Side-chain replacements in a minibinder against a Bacillaceae SHSP domain-containing protein

Target, an SHSP domain-containing protein from Bacillaceae: MVQPHFRSNVKDVLGKDFSELLYEIAPFVEPRIDIFQSDHYFMISVEIAGARHDDISVKRQQNTLLIEGTIPNRHIEENIKVINSERFYGPFKRSVSVPKTCALERLDAVLQRGVLWITIPFHSNADDNEIKIFEENSHDIN

Starting binder: SLTEEDMQELMDYMAEFEDYKAQVKENMAKVKYGGRKEAEEAKAAIRQIQRDLNVLWSEMGYILN

Computed backbone of the complex, before any changes:
Amino acid sequence: MVQPHFRSNVKDVLGKDFSELLYEIAPFVEPRIDIFQSDHYFMISVEIAGARHDDISVKRQQNTLLIEGTIPNRHIEENIKVINSERFYGPFKRSVSVPKTCALERLDAVLQRGVLWITIPFHSNADDNEIKIFEENSHDIN
Amino acid sequence: SLTEEDMQELMDYMAEFEDYKAQVKENMAKVKYGGRKEAEEAKAAIRQIQRDLNVLWSEMGYILN
Repeated sequence: MVQPHFRSNVKDVLGKDFSELLYEIAPFVEPRIDIFQSDHYFMISVEIAGARHDDISVKRQQNTLLIEGTIPNRHIEENIKVINSERFYGPFKRSVSVPKTCALERLDAVLQRGVLWITIPFHSNADDNEIKIFEENSHDIN
Repeated sequence: SLTEEDMQELMDYMAEFEDYKAQVKENMAKVKYGGRKEAEEAKAAIRQIQRDLNVLWSEMGYILN
């Protein structure tokens, strides 16, 4: 009898189908962002409460940053029923165009209290050590 | 263990899931081809469907776990 295999097989198939749909809609689930520019930096802040560093990917493609990941729903367990859900959980995507003057190879990203801070210096005529304050980045971006 | 009632309830949830898929497809078309107001309403609908899918998965979990 395949009753244990039936539950497991159904869970796997349905889980895959749910995941595929959630990933298909991820580009429409855009985390809130702010964009700032100073004389020295292009800066992006991203609201992603509940994500850890290994849940998030920041990819560079020419002059576009692709910020994507998954906010895990750590409250969905076998014995937990969801009564109300207003927070976003699951996969997300956000693309941000950055100026060509940004030195993307010097990009820094810090996750702090549910906000991802991305700082990109502009190309400089001189080597500016003021960006050393990034040395306070977490070595373990959980 | 799965009873006949559990199987029927599971099938009802799967039908709901298929309806959400159709709604997503419909709203994605509105985002792509609709006017500005229609596209923004469709995006909001997709975000709500995402939240509803999380609830649906939890409800199916009571049957499958």

Every structure and every effect on binding described here comes from computation, not experiment.

Round 1. The starting binder is the first template and receives V31M/Q50M. Its V31 touches target F28, while Q50 lies against target I25, V29 and F88 and hydrogen-bonds to the Y89 backbone. The predicted verdict on binding is unfavorable, so the template stands. M31 still meets F28, but M50 shifts to target L22, I25 and A26, and binder positions 50 and 54 both lose their hydrogen bonds to Y89, a plausible cost.

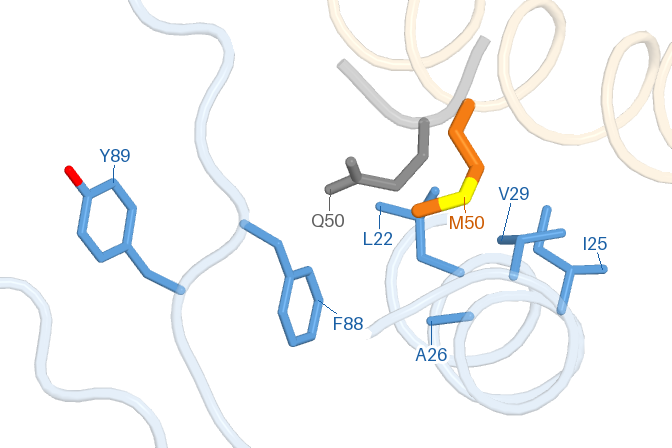
Q50M near target I25, F88 and Y89, with the old side chain gray, the new one orange and target residues blue. In every panel, a dashed line is a polar contact in that particular model; a bond that most other predictions lack is treated as absent in the text.

Round 2. In L2F/R47F, the outgoing L2 grazes target F6 and R7, and R47 touches target V29 and hydrogen-bonds to the F28 backbone. With these replacements, predicted binding would probably be about the same, and neither is kept. F2 rests on target V2, F6 and R7, while F47 retains only V29. Added contacts may offset the lost bond.

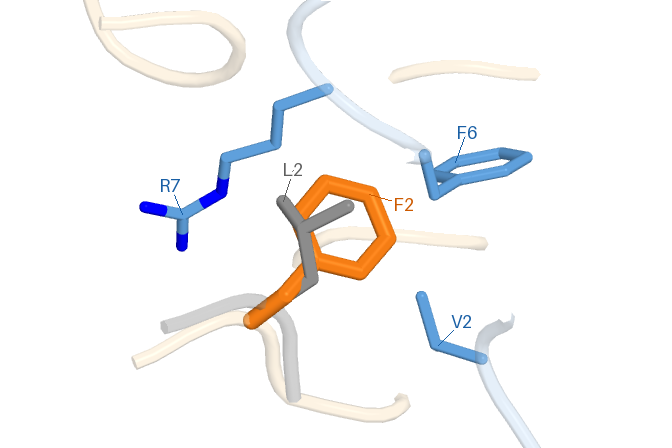
L2F beside target V2, F6 and R7.

Round 3. M28K/S58H replaces a methionine lying against target E24 and F28 and a serine touching target V82. The computed interface is likely better than the template's, and the variant becomes the new template. K28 preserves both contacts and adds a salt bridge to E24, while H58 reaches target I76 and hydrogen-bonds to the I80 backbone. Either polar link could explain the gain.

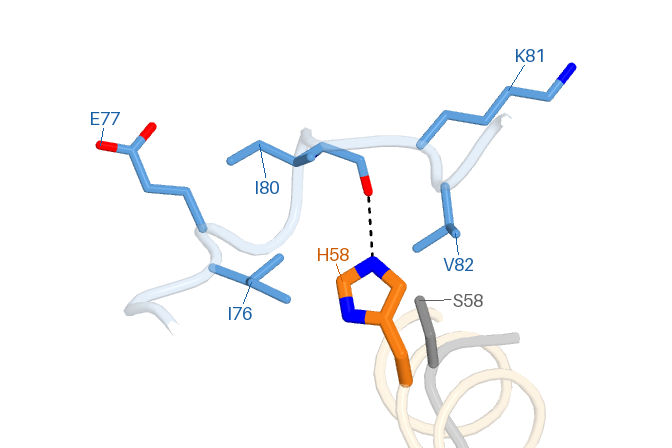
S58H among target I76, I80 and V82.

Round 4. W57Q/I63T removes a tryptophan covering target L14, G15 and F18 and an isoleucine whose backbone hydrogen-bonds to target R7. Owing to this pair, the modelled complex weakens, and the template is retained. Q57 touches only F18, and T63 scarcely reaches R7. Lost nonpolar coverage and the lost bond may both contribute.

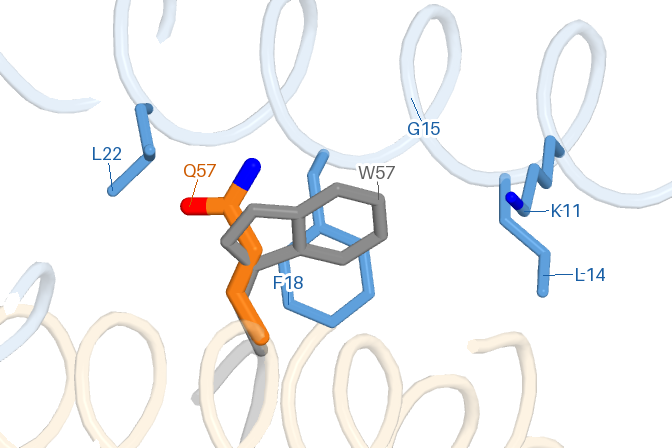
W57Q next to target L14, G15 and F18.

Round 5. M7K/N54L alters M7, which rests on target F6, and N54, which hydrogen-bonds to the target Y89 backbone. The binding prediction is unfavorable, and the pair is dropped. K7 finds no stable partner, while L54 trades the bond for nonpolar contact with target L22 and Y89. A charged lysine is probably a poor substitute for methionine beside the F6 ring, although its effect is not isolated.

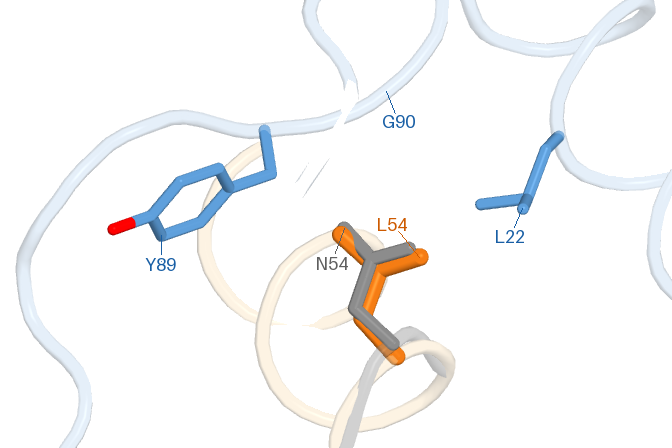
N54L with target L22, Y89 and G90.

Round 6. F17E/K28E changes F17, which contacts target D17, F18 and L21, and K28, which touches target F28 and pairs with E24. Binding would be severely compromised, by this prediction, so the template stays. The variant cannot be placed reliably on the target. Both glutamates would face acidic residues in the old arrangement, suggesting that charge repulsion compounds the loss of an aromatic ring and a salt bridge.

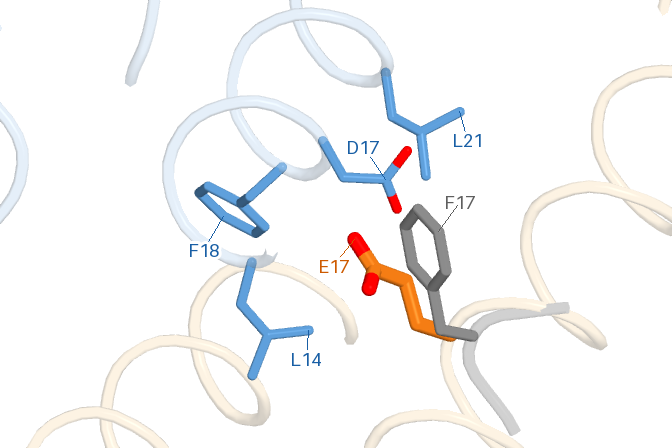
F17E near target D17, F18 and L21.

Round 7. H58S/Y62R acts on two residues that hydrogen-bond to the target I80 backbone. H58 also touches target I76 and V82, and Y62 meets target E78 and K81. The computed interface is likely on a par with the template's, and the template is kept. Both new residues merely brush this loop. The contacts do not explain the tolerance, which hints that K28 mattered more than H58 in round 3.

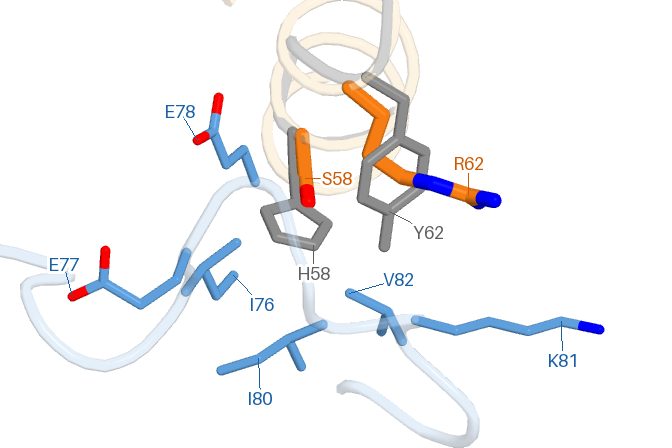
H58S/Y62R alongside target I76, I80, K81 and V82.

Round 8. L2I/K21Y replaces the leucine against target F6 and R7 and the lysine against target L21. With this pair, the predicted complex weakens greatly, and neither replacement is adopted. No dependable bound arrangement emerges, so contacts cannot explain the loss or assign it to one position.

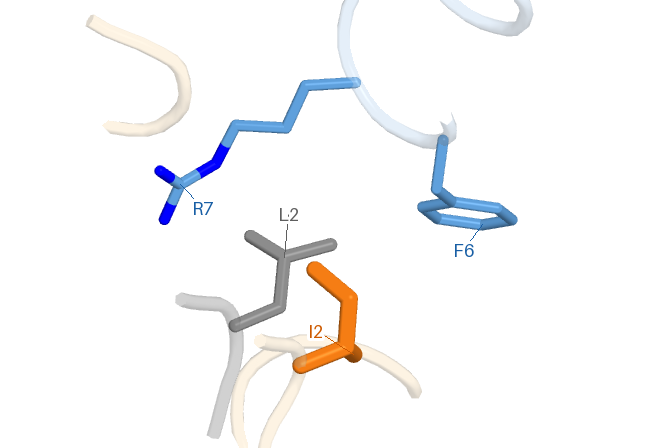
L2I near target F6 and R7, with the variant laid onto the earlier design's pose.

Round 9. In L2V/I46F, the original L2 contacts target F6 and R7, and I46 contacts target I25 and F28. The computed verdict is unfavorable, leaving the template in place. Both new residues keep those partners, but binder Q50 loses target I25, V29 and its bond to Y89, and binder R47 approaches the like-charged target R32. The bulkier F46 may be disturbing its neighbors.

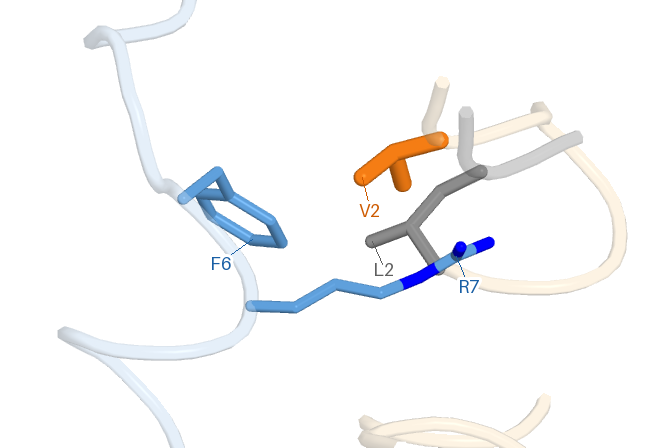
L2V by target F6 and R7, with the old binder laid onto the new pose.

Round 10. F17Y/R47L changes the ring lying on target D17, F18 and L21 and an arginine that now only skims target F28. Binding would be expected to improve, and both replacements enter the template. Y17 keeps the ring's contacts and adds target L14, along with hydrogen bonds to the D17 side chain and the D17 and F18 backbones. L47 settles against target V29. Both the added hydroxyl and the nonpolar pairing could help.

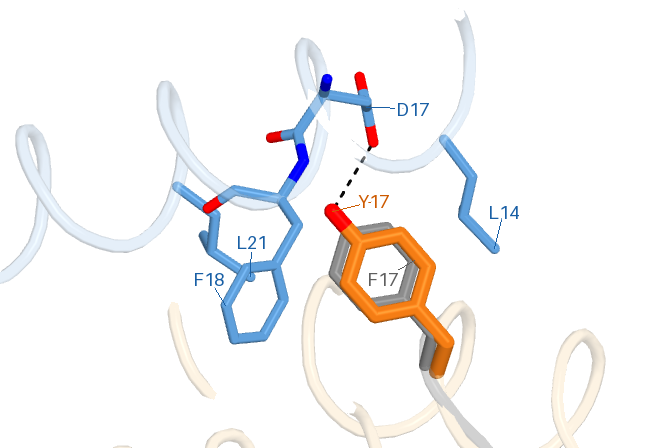
F17Y among target L14, D17, F18 and L21.

Round 11. W57Q/G61Y replaces the tryptophan over target L14, G15 and F18 and a glycine with no consistent partner. The modelled interface likely surpasses the template's, and this variant takes its place. Q57 touches target F18 and I76, while Y61 spans target L14, I76 and E77. Since W57Q accompanied a loss in round 4, Y61 plausibly compensates by covering L14 and bridging the target's helix and loop.

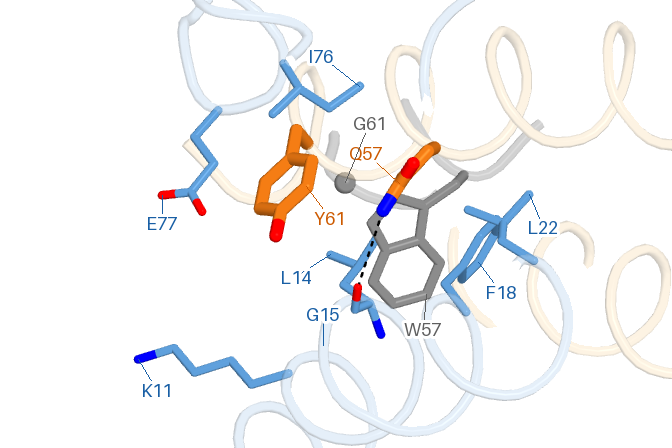
W57Q/G61Y with target L14, F18, I76 and E77.

Round 12. L53R/M60K alters L53, seated on target F18, L21 and L22, and M60, seated on target L14 and F18. The verdict on predicted binding is strongly unfavorable, and the pair is discarded. No reliable placement is found. The likely difficulty is burying two positive charges against a hydrophobic surface that cannot replace their surrounding water.

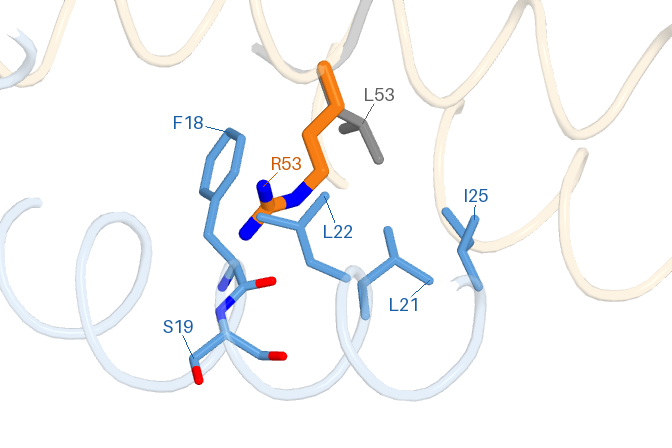
L53R near target F18, L21 and L22, with the variant laid onto the earlier design's pose.

Round 13. L2F/L10V changes L2, which touches target V2, F6 and R7, and L10, which touches target F6 and V10. Predicted binding would suffer badly, so the template holds. F2 loses V2, and although the new valine keeps its partners, binder M14 loses target F6 and V13 and binder Y61 loses target L14. L2F was tolerated in round 2, so the shorter residue at 10 may be responsible, but the templates differ.

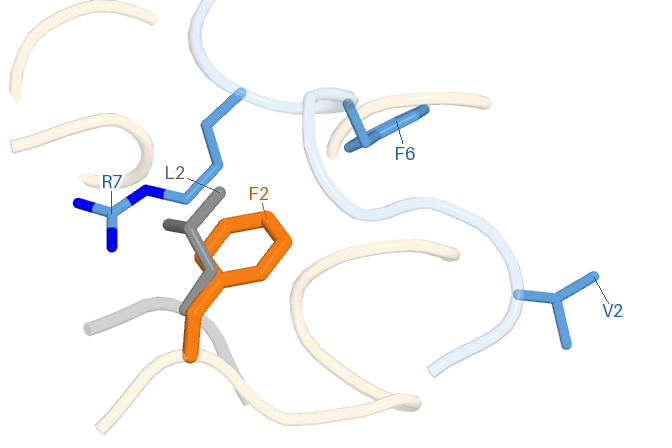
L2F against target V2, F6 and R7.

Round 14. M7I/N54I replaces the methionine on target F6 and an asparagine now hydrogen-bonded to target N73. The computed interface likely equals the template's, and the pair is not carried forward. I7 touches target Q3 and F6, and I54 touches target L22 and Y89. The contrast with round 5 suggests that nonpolar contact at 7 matters more than a hydrogen bond at 54.

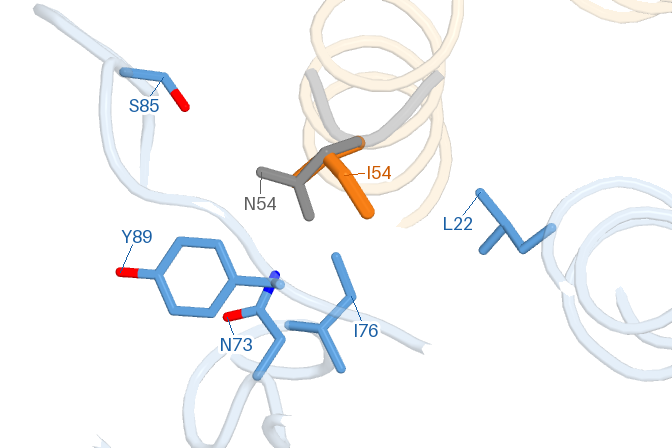
N54I beside target L22, N73 and Y89.

Round 15. In I49E/L64I, the outgoing I49 grazes target I25, while L64 contacts target R7 and V10 and hydrogen-bonds to R7 through its backbone. These replacements weaken the modelled complex and are set aside. I64 preserves the leucine's interactions, E49 has no lasting contact, and binder M14 loses target F6 and V13. A charge near nonpolar I25 may be the liability.

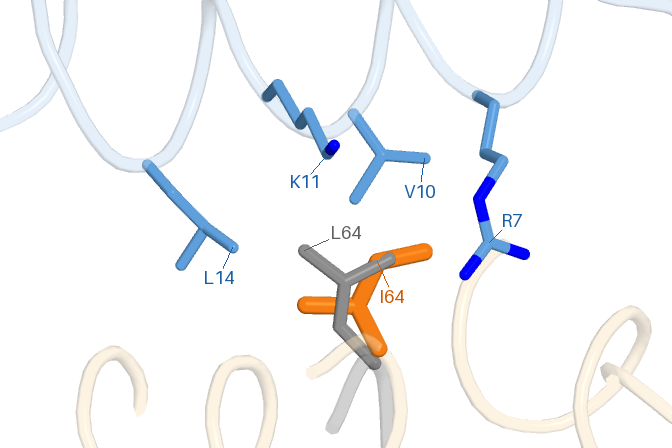
L64I near target R7 and V10.

Round 16. I46M/L64R changes the isoleucine on target I25 and F28 and the leucine on target R7 and V10. The binding prediction is highly unfavorable, and the template remains. The binder shifts: M46 keeps only F28, and R64 loses V10 and the backbone hydrogen bond. Reduced nonpolar contact at both sites, with arginine placed beside target R7, could account for the drop.

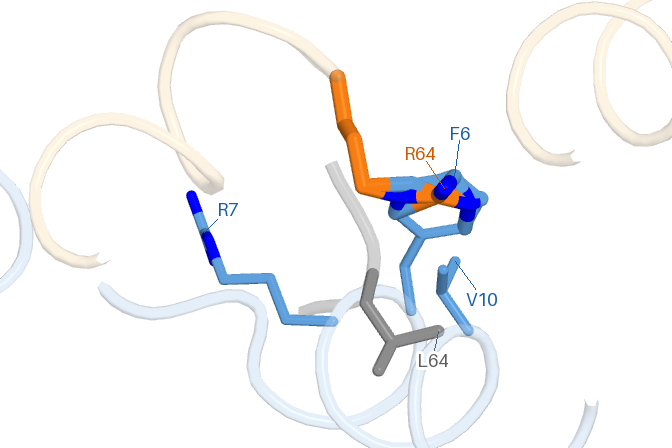
L64R by target F6, R7 and V10, with the old binder laid onto the new pose.

Round 17. V55H/Y61L replaces a valine just reaching target S85 and the tyrosine across target L14, I76 and E77. Computed binding would probably be compromised, so neither is kept. H55 makes no regular contact, L61 loses E77, and binder N65 loses its hydrogen bond to the E77 backbone. Tyrosine's longer reach may help hold this loop.

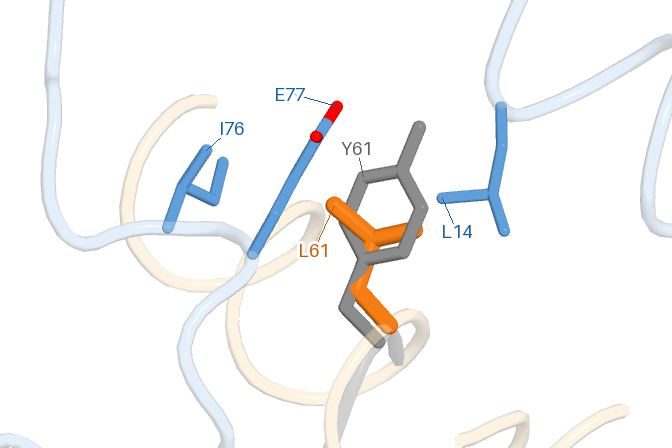
Y61L with target L14, I76 and E77.

Round 18. K21R/L64I alters the lysine against target L21 and the leucine against target R7 and V10. The predicted interface likely matches that of the template, which is retained. Both new residues touch the same partners, although I64 lacks the backbone hydrogen bond. Their similar chemistry probably explains the tolerance, which also points toward I49E as the cost in round 15.

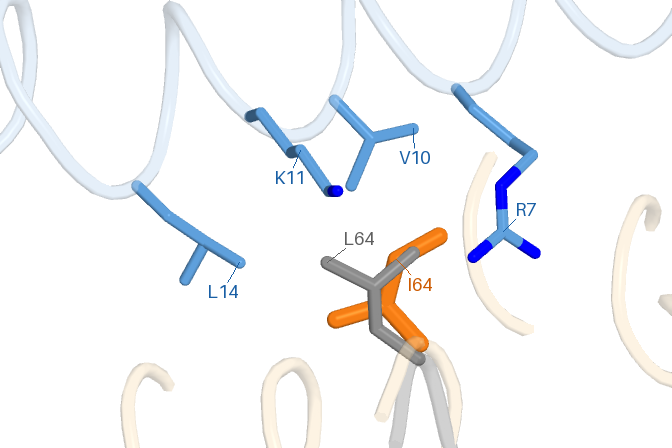
L64I alongside target R7, V10, K11 and L14.

The best design is the template from round 11. It carries F17Y/M28K/R47L/W57Q/S58H/G61Y, has a confidently modelled interface, and is predicted to bind far better than the starting binder.

Final binder: SLTEEDMQELMDYMAEYEDYKAQVKENKAKVKYGGRKEAEEAKAAILQIQRDLNVLQHEMYYILN

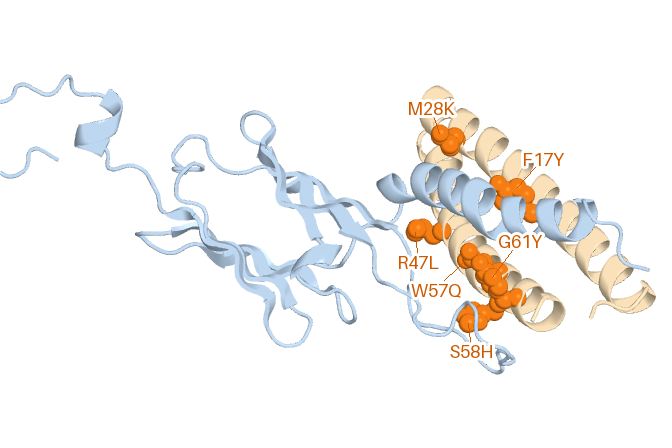
The final complex, with the target pale blue, the binder pale orange and side chains that differ from the start as orange spheres.

The predictions favor a broad hydrophobic face against the target's helices. Binder L53, L56 and M60 cover the patch formed by target L14, F18, L21 and L22. Binder L2, M7, L10, M14 and L64 gather around target F6 and V10, while binder V24, V31, I46 and L47 meet the stretch containing target I25, F28 and V29.

Around this face, they favor side chains that combine packing with polar chemistry: tyrosine at 17 for target D17, lysine at 28 for target E24, and glutamine at 50 for the target Y89 backbone. Tyrosine at 61, paired with glutamine at 57, links target L14 to the I76 loop. Binder positions 54, 58 and 62 appear more forgiving.

The predictions disfavor new charges on the hydrophobic face, acids opposite target D17 and E24, and changes that cost binder Q50 its hydrogen bond. Shortening binder L10, or removing W57 without covering target L14 another way, also looks risky. Because all replacements come in pairs, each single-position preference remains an inference.